# Antibody Fv mutations at the interface with a putative pre-16S rRNA nuclease

The target was a putative pre-16S rRNA nuclease from Gemmataceae.

Target sequence: MTLPARGRLLGIDPGTVRIGLAVCDPDRIIASPHGTYERRSPDADAAFFRQLMKAEQIVGFVVGLPISLNDTEGPKAKESREFAMWLTAETGLPVAFSDERFTSSYAEDSLIAAGVRRDKRKGKRDRIAAQFILQAFLDVK

Starting Fv, with heavy (H:) and light (L:) chains each numbered sequentially: VH: EVQLVESGGGLVQPGGSLRLSCAASGFDIDDYSIHWVRKAPGKGLEWVARIYPSTGVTRYADSVKGRFTISADTSKNTAYLQMNSLRAEDTAVYYCSRGNEQLLFAFDYWGQGTLVTVSS VL: DIQMTQSPSSLSASVGDRVTITCRASQDIRIELAWYQEKPGKAPKLLIYSATSLQSGVPSRFSGSRSGTDFTLTISSLQPEDFATYYCQQTYIEPLTFGQGTKVEIK

Predicted starting complex, target first:
Amino acid sequence: MTLPARGRLLGIDPGTVRIGLAVCDPDRIIASPHGTYERRSPDADAAFFRQLMKAEQIVGFVVGLPISLNDTEGPKAKESREFAMWLTAETGLPVAFSDERFTSSYAEDSLIAAGVRRDKRKGKRDRIAAQFILQAFLDVK
Amino acid sequence: EVQLVESGGGLVQPGGSLRLSCAASGFDIDDYSIHWVRKAPGKGLEWVARIYPSTGVTRYADSVKGRFTISADTSKNTAYLQMNSLRAEDTAVYYCSRGNEQLLFAFDYWGQGTLVTVSS
Amino acid sequence: DIQMTQSPSSLSASVGDRVTITCRASQDIRIELAWYQEKPGKAPKLLIYSATSLQSGVPSRFSGSRSGTDFTLTISSLQPEDFATYYCQQTYIEPLTFGQGTKVEIK
């Protein structure tokens, strides 16, 4: 499935415990951080994404795809592709991928430069990483 | 400590306007949805409007569309409800509440409410 | 719009009684239902989210259950502080809607 030409996308930084989330405008110019979701059961997680996609009028997802520095896909990229397949099955919406190499590091560095305390950075880092993932996708085309 | 404090209620004539405020503390409103819910005398709870402050996306109940506007100022951690063209049936206690995505969007904290009376 | 039909509208019970309140959705809302307690002069308080999950700080005598579009709030042993009006709310699709409420009176 391919993304529709227009409409809001949800950027996702998938993790085993926490998922970072970002949303863009309908014209797909600017990505903004949305929040962090702590994973629960598969059924609760599916309900979360299905409800969020309706509430924010999401027409597709952008999932971070970790590629090694030698441009190969490892076990984490396989996990991201499996997450995307599950997400499409549960929501019926298309998923595209965006390269997430260094996005978590950039998000952490951005928060440190802004003076955010260490105990506050963990939650903010996840949504900022998702913002970088989504913005990188938007900037390519 | 998570708190929501409503203000701005009062007595107003039909056709008048009021602006309600919902001051949040103990959390960032960017991380949640903010809702207005009202309870008219002798009636139950009615959802009025909501905003996602992070994106500015809003929704309204049909009974208030075109007359009420919900907004947020994240720098002040405050949401607002601008109520125009008020009618007698808008008389209610107005609550603001926080929708928590982690709790499948249940309202986990509510303010104390502010009374709006629309009467000649 | 999804209508939430709550019953009974009121009930009287003694301390120690098991109290059951039901709420029916007009269409499938999956597990996306919350229960609130409202006491006179106070804001509503979240008791149950996701149909069956107990909110932090809520006594374990409160529980929720689901069968299809029928939802139940149970108070296993009613206490004097449980005098209140109880509301269900669907969180599945906007406009978000509440049941009309159930007033629980202590004999």

All structures and effects on binding were computed from predictions of the interface, and none was measured.

## CDR-L3 and the heavy-chain loops

Trial 1 introduced L:Thr91Tyr into CDR-L3 of the starting design, and computed binding went down sharply. The backbone of L:Thr91 had hydrogen-bonded to target Gln51. The mutant could not be placed reliably on the target, so crowding by the larger ring was a possible but unconfirmed cause. The starting sequence remained the working design.

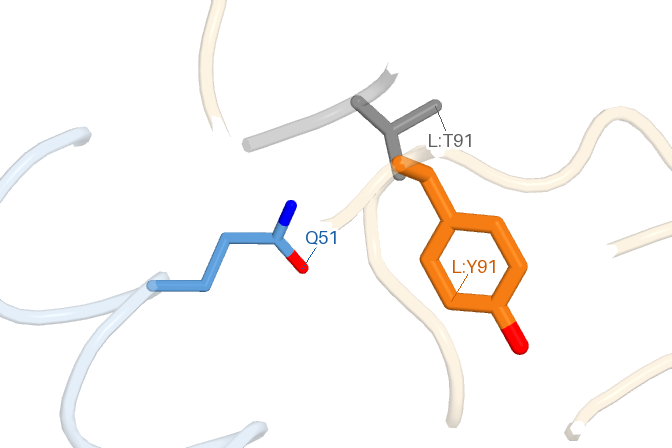
L:Thr91Tyr beside target Gln51, with the old side chain in gray, the new one in orange and the target in blue. Only one of the repeated predictions is pictured each time, with dashes for its possible hydrogen bonds; the text counts only contacts that most of the models share.

Trial 2 combined H:Tyr52Gln in CDR-H2 with H:Gln102Phe in CDR-H3, and the pair was predicted to bind much more weakly. H:Tyr52 had rested against target His34, Ala55 and Glu56, while H:Gln102 had lain against target Tyr37 and Glu38 and hydrogen-bonded to the Glu38 backbone. Phenylalanine cannot make that bond, but no dependable binding geometry emerged and the two effects could not be separated. Both mutations were discarded.

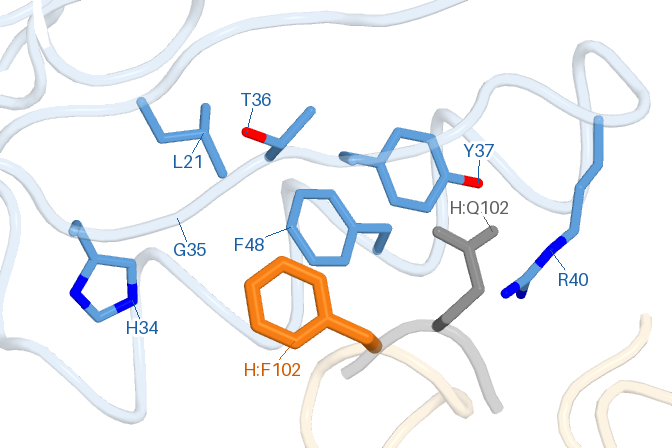
H:Gln102Phe among target residues including His34, Thr36, Tyr37, Arg40 and Phe48.

In trial 3, H:Phe105Leu in CDR-H3 was predicted to stabilize the complex greatly. The phenylalanine had contacted Phe48, Gln51 and Leu52 on a target helix. Leucine retained only the Gln51 contact, but the backbone of neighboring H:Leu104 gained a hydrogen bond to Gln51. The smaller side chain may have let the loop settle better against the helix. This mutant became the working design.

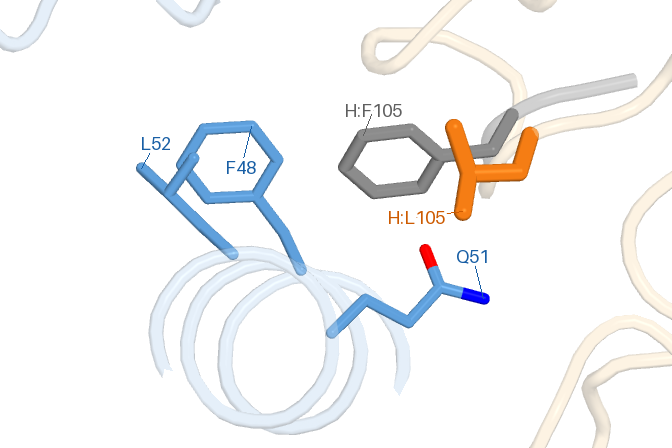
H:Phe105Leu beside target Phe48, Gln51 and Leu52.

Trial 4 tested H:Pro53Ala in CDR-H2, and computed binding was essentially unchanged. Neither residue made a persistent contact with the target, and the loop apparently tolerated the loss of proline's rigidity. The working design kept proline.

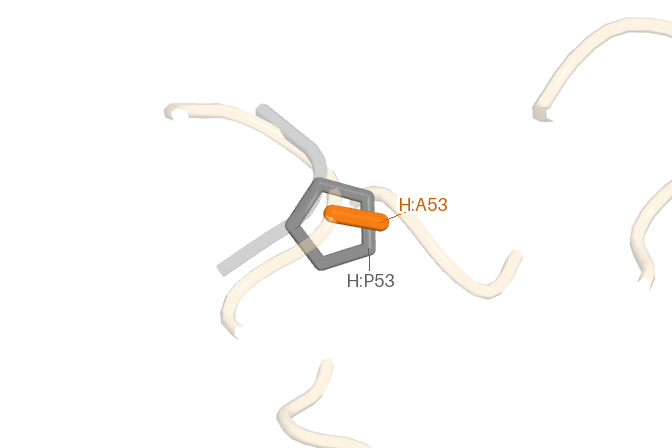
H:Pro53Ala, with no target residue near enough to be drawn.

With H:Gln102Thr in trial 5, computed binding fell steeply. Besides its contacts with target Tyr37 and Glu38, H:Gln102 in the working design had hydrogen-bonded through its own backbone to target Arg40. The mutant's position on the target was uncertain. Threonine is polar but short and branched, so the result suggested that the reach and amide group of glutamine mattered along this target strand. Glutamine was retained.

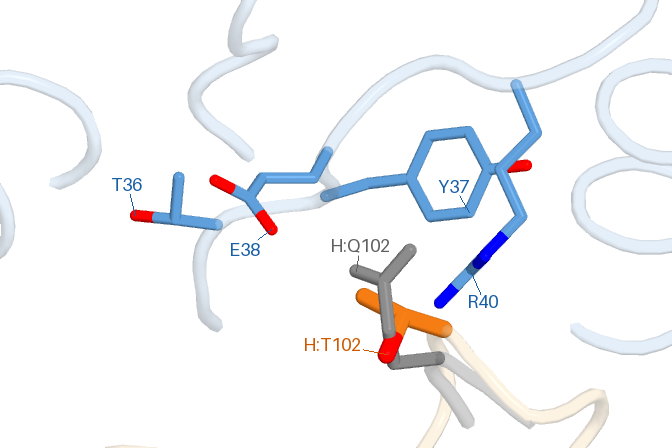
H:Gln102Thr beside target Thr36, Tyr37, Glu38 and Arg40.

## Contacts around target Arg40 and Arg50

Trial 6 paired H:Leu103Phe in CDR-H3 with the framework mutation L:Tyr49Arg, and was predicted to destabilize the complex severely. Position H:103 only grazed target Arg40 with either side chain. L:Tyr49 had packed against that arginine, whereas L:Arg49 brought a second positive charge close to it. L:Glu32 also lost its contact with target Ala47 and its hydrogen bond to Gln51. Repulsion was a plausible cause, although neither mutation was tested alone. Neither was kept.

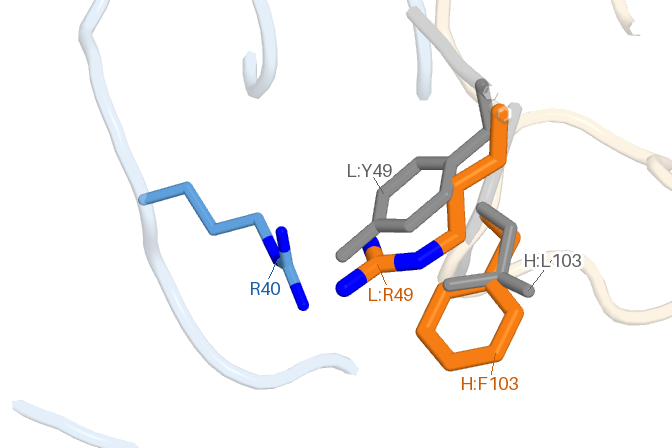
L:Tyr49Arg and H:Leu103Phe around target Arg40.

The trial 7 mutant, carrying L:Arg30Ile in CDR-L1 and L:Thr91Asn, was predicted to bind more weakly. Isoleucine removed a positive charge near target Arg50 and made little contact there, and L:Asn91 preserved the backbone hydrogen bond to target Gln51. L:Glu32 lost its contact with target Ala47, but H:Arg50 gained a salt bridge to target Glu56 and H:Thr55 gained packing against target Val23 and His34. These mixed changes did not explain the decline. The working design stayed as it was.

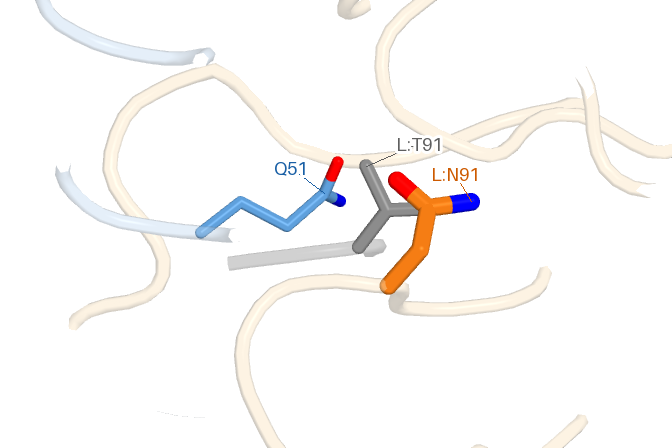
L:Thr91Asn beside target Gln51.

## CDR-H2 at target His34 and Glu56, and neighboring loops

Trial 8 introduced H:Tyr52Arg and H:Val57Thr, both in CDR-H2, and computed binding went up. In place of tyrosine's contact with target Ala55, H:Arg52 packed against and hydrogen-bonded to target His34 and formed a salt bridge with Glu56. H:Val57 had only brushed target Ala55 and Gln57, whereas threonine, similar in shape but bearing a hydroxyl, packed against Glu56 and hydrogen-bonded to it. L:Glu32 lost its hydrogen bond to target Gln51. Both mutations entered the working design.

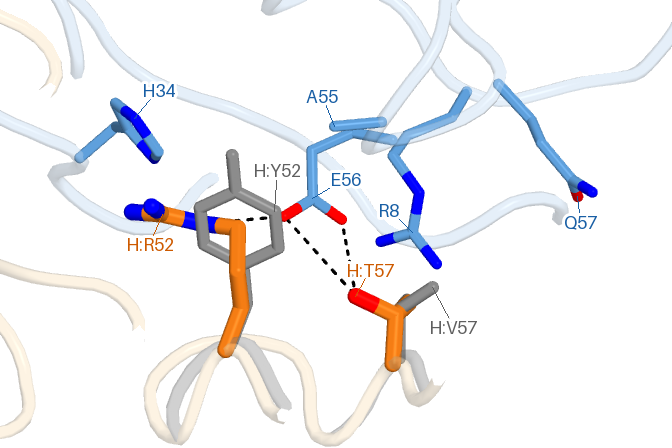
H:Tyr52Arg and H:Val57Thr near target Arg8, His34, Ala55, Glu56 and Gln57.

In trial 9, the reversion H:Thr57Val together with H:Leu105Glu was predicted to destabilize the complex. Valine gave up the hydrogen bond and packing at target Glu56 and lay against Gln57 instead. H:Glu105 scarcely reached target Gln51, where leucine had packed. The hydrogen bond to Gln51 from L:Thr91 disappeared, while that from L:Glu32 returned. Either the missing hydroxyl or the new charge beside a partly nonpolar surface could have been responsible, and the pair was dropped.

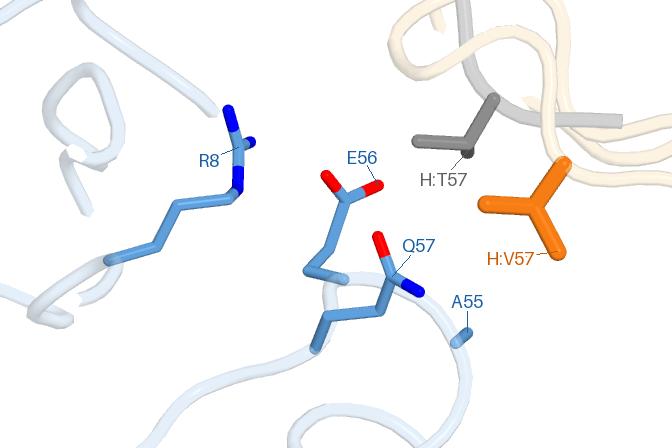
H:Thr57Val near target Arg8, Ala55, Glu56 and Gln57.

Trial 10 made the single reversion H:Arg52Tyr, which left computed binding about the same. Tyrosine packed against target His34 and Ala55, apparently compensating for arginine's hydrogen bond to His34 and salt bridge to Glu56. Because this variant differed from the trial 3 design only by H:Val57Thr, it pointed to the threonine as the main source of the gain in trial 8. The working design kept arginine.

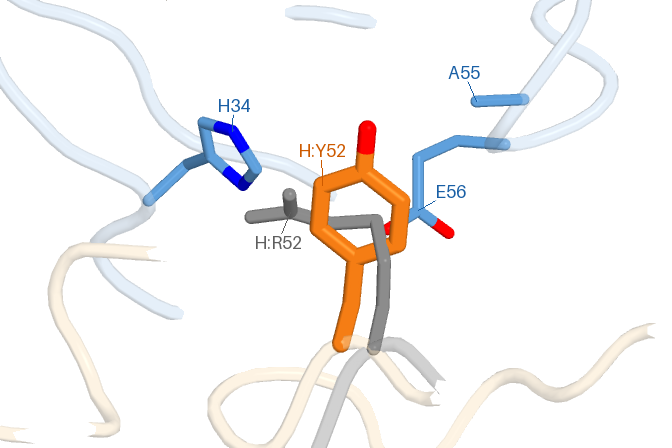
H:Arg52Tyr beside target His34, Ala55 and Glu56.

H:Arg52Lys and the CDR-L2 mutation L:Ser50Trp, combined in trial 11, were predicted to weaken binding greatly. Lysine still touched target His34 but made neither of arginine's polar interactions. L:Trp50 exchanged serine's hydrogen bond to target Arg40 for packing against Arg40 and Ala44, and both H:Gln102 and L:Tyr49 lost their Arg40 contacts. Since trial 10 had tolerated the loss of H:Arg52, disruption around Arg40 was a reasonable suspect, though lysine was not tested alone. Both mutations were rejected.

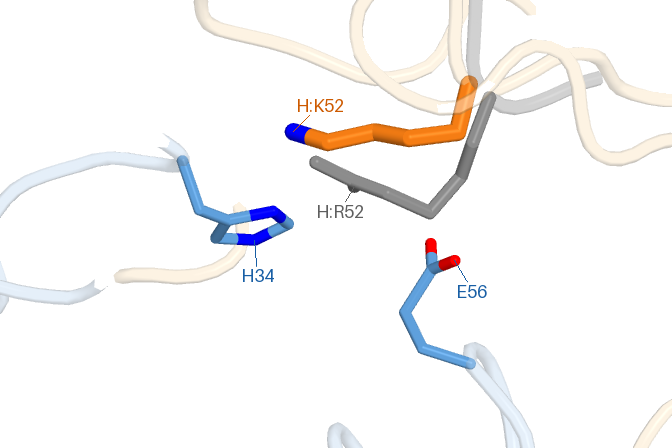
H:Arg52Lys beside target His34 and Glu56.

Trial 12 combined H:Thr55Ser in CDR-H2 with H:Leu105Tyr, and computed binding dropped far below that of the working design. Serine kept the hydrogen bond to target Glu56 but, lacking threonine's methyl group, no longer packed against it. H:Tyr105 contacted target Gln51 as leucine had, and L:Ser50 lost its hydrogen bond to target Arg40. The result agreed with trial 3 in disfavoring a ring at H:105, although the serine may have contributed. Neither mutation was carried forward.

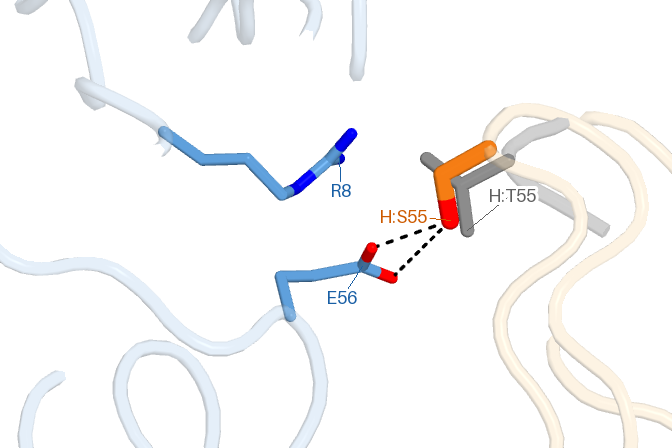
H:Thr55Ser near target Arg8 and Glu56.

## The CDR-L1 and CDR-H2 periphery

With H:Pro53Ala and L:Arg30Lys in trial 13, the Fv was predicted to bind more tightly. Position H:53 again made no lasting target contact. L:Arg30 had held its positive charge close to target Arg50, whereas lysine, though also positive, only skimmed that residue. L:Glu32 regained its hydrogen bond to target Gln51. H:Pro53Ala had been neutral alone, so reduced repulsion at L:30 was the likelier explanation, but that comparison came from an earlier background. Both mutations joined the working design.

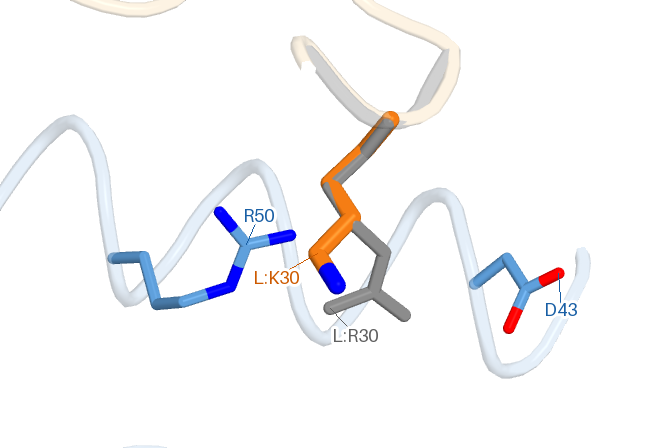
L:Arg30Lys near target Asp43 and Arg50.

## CDR-H3 and CDR-H2 along the target helix

Trial 14 paired H:Ser54Arg in CDR-H2 with H:Leu104Phe in CDR-H3, and computed binding went down drastically. H:Ser54 had made only marginal contact with target His34. H:Leu104 had sat against target Ala44, Ala47 and Phe48, with its backbone hydrogen-bonded to Gln51. Both replacements added bulk, but the prediction settled on no reliable arrangement from which to assign the loss. The pair was discarded.

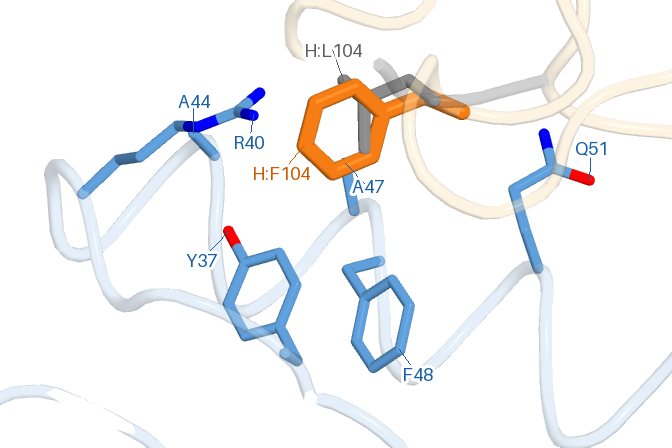
H:Leu104Phe among target Tyr37, Arg40, Ala44, Ala47, Phe48 and Gln51.

In trial 15, H:Leu104Tyr alone was predicted to bind more weakly. Tyrosine retained leucine's contacts and added packing and a hydrogen bond with target Tyr37, while L:Ile93 gained contact with target Lys54. At target Arg40, however, the hydrogen bonds from H:Gln102 and L:Ser50 were lost, and L:Tyr49 switched from packing to hydrogen bonding. The larger side chain appeared to gain local contacts at the expense of the Arg40 network. Leucine was retained.

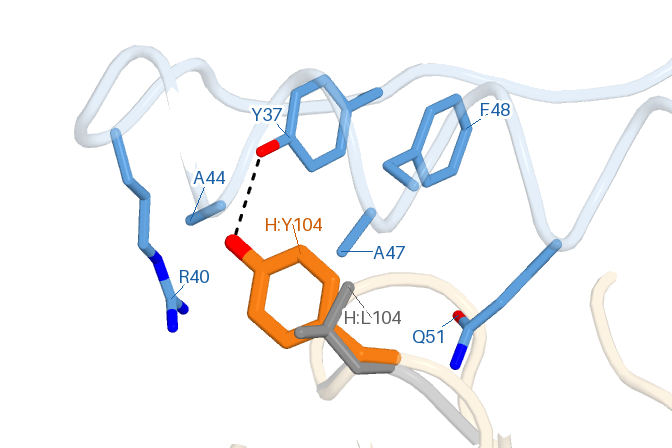
H:Leu104Tyr among target Tyr37, Arg40, Ala44, Ala47, Phe48 and Gln51.

Trial 16 tested H:Thr57Arg, which was predicted to destabilize the complex. Arginine replaced threonine's hydrogen bond to target Glu56 with a salt bridge, but also lay against the like-charged target Arg8. H:Thr55 lost its hold on Glu56, and H:Arg52 lost a hydrogen bond to target His34. New salt bridges from H:Asp28 to target Lys124 and from H:Asp30 to target Arg127 evidently did not compensate. The site seemed better suited to the small, neutral threonine, which was kept.

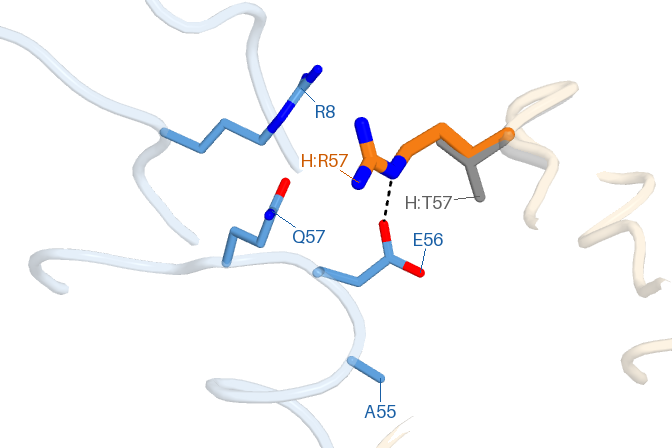
H:Thr57Arg near target Arg8, Ala55, Glu56 and Gln57, with the old binder superimposed on the new pose.

Under H:Leu104Met in trial 17, computed binding went down. Methionine kept the contacts with target Ala47, Phe48 and Gln51 but not with Ala44. H:Gln102 lost its backbone hydrogen bond to target Arg40, L:Ile31 lost contact with target Asp43 and Ala44, and H:Glu101 came close to the like-charged target Glu56. Together with trial 15, this suggested that leucine's compact, branched shape mattered beyond its hydrophobicity. The mutation was not adopted.

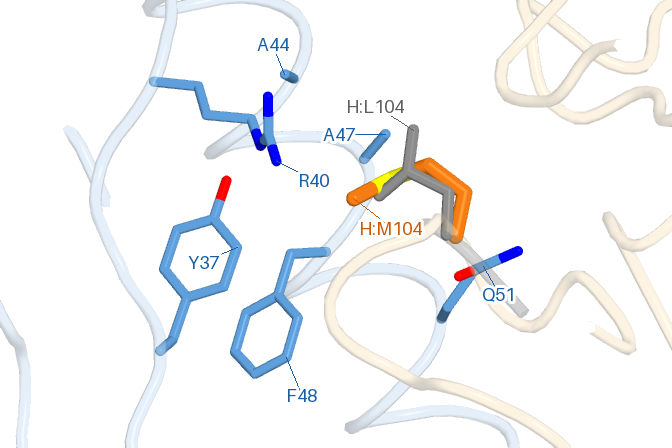
H:Leu104Met among target Tyr37, Arg40, Ala44, Ala47, Phe48 and Gln51.

## The complete interface

The best design overall was that of trial 13, carrying H:Tyr52Arg, H:Pro53Ala, H:Val57Thr, H:Phe105Leu and L:Arg30Lys. Its interface was modelled with confidence, and it was predicted to bind much more tightly than the starting Fv.

Final sequence: VH: EVQLVESGGGLVQPGGSLRLSCAASGFDIDDYSIHWVRKAPGKGLEWVARIRASTGTTRYADSVKGRFTISADTSKNTAYLQMNSLRAEDTAVYYCSRGNEQLLLAFDYWGQGTLVTVSS VL: DIQMTQSPSSLSASVGDRVTITCRASQDIKIELAWYQEKPGKAPKLLIYSATSLQSGVPSRFSGSRSGTDFTLTISSLQPEDFATYYCQQTYIEPLTFGQGTKVEIK

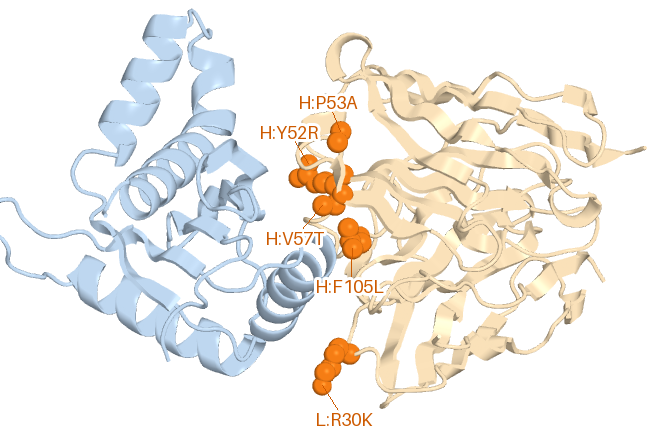
The final complex, with the target in pale blue, the Fv in pale orange and side chains that differ from the start as orange spheres.

On the target helix bearing Ala44, Ala47, Phe48 and Gln51, the predictions favored leucine at both H:104 and H:105. Target Gln51 was further held by hydrogen bonds from the backbones of H:Leu104 and L:Thr91 and from L:Glu32, which also formed a salt bridge with target Arg50. Nearby, lysine appeared preferable to arginine at L:30.

Along the target strand and the loop that follows it, the predictions favored glutamine at H:102, contacting Tyr37, Glu38 and Arg40. Neutral partners, L:Tyr49, L:Ser50 and L:Ser53, completed the site around Arg40. At target Glu56, the favored side chains were small hydroxyl donors, H:Thr57 and, on weaker evidence, H:Thr55, while arginine and tyrosine served about equally at H:52 against target His34. H:Asp31, H:Arg50 and H:Glu101 also contacted the target but were never varied.

The predictions argued against aromatic rings at L:91, H:104 and H:105, methionine at H:104, and replacement of H:Gln102. They also disfavored added positive charge beside target Arg8 and probably Arg40. Extra contacts at a mutated position were a poor guide to computed binding when neighboring residues lost their own.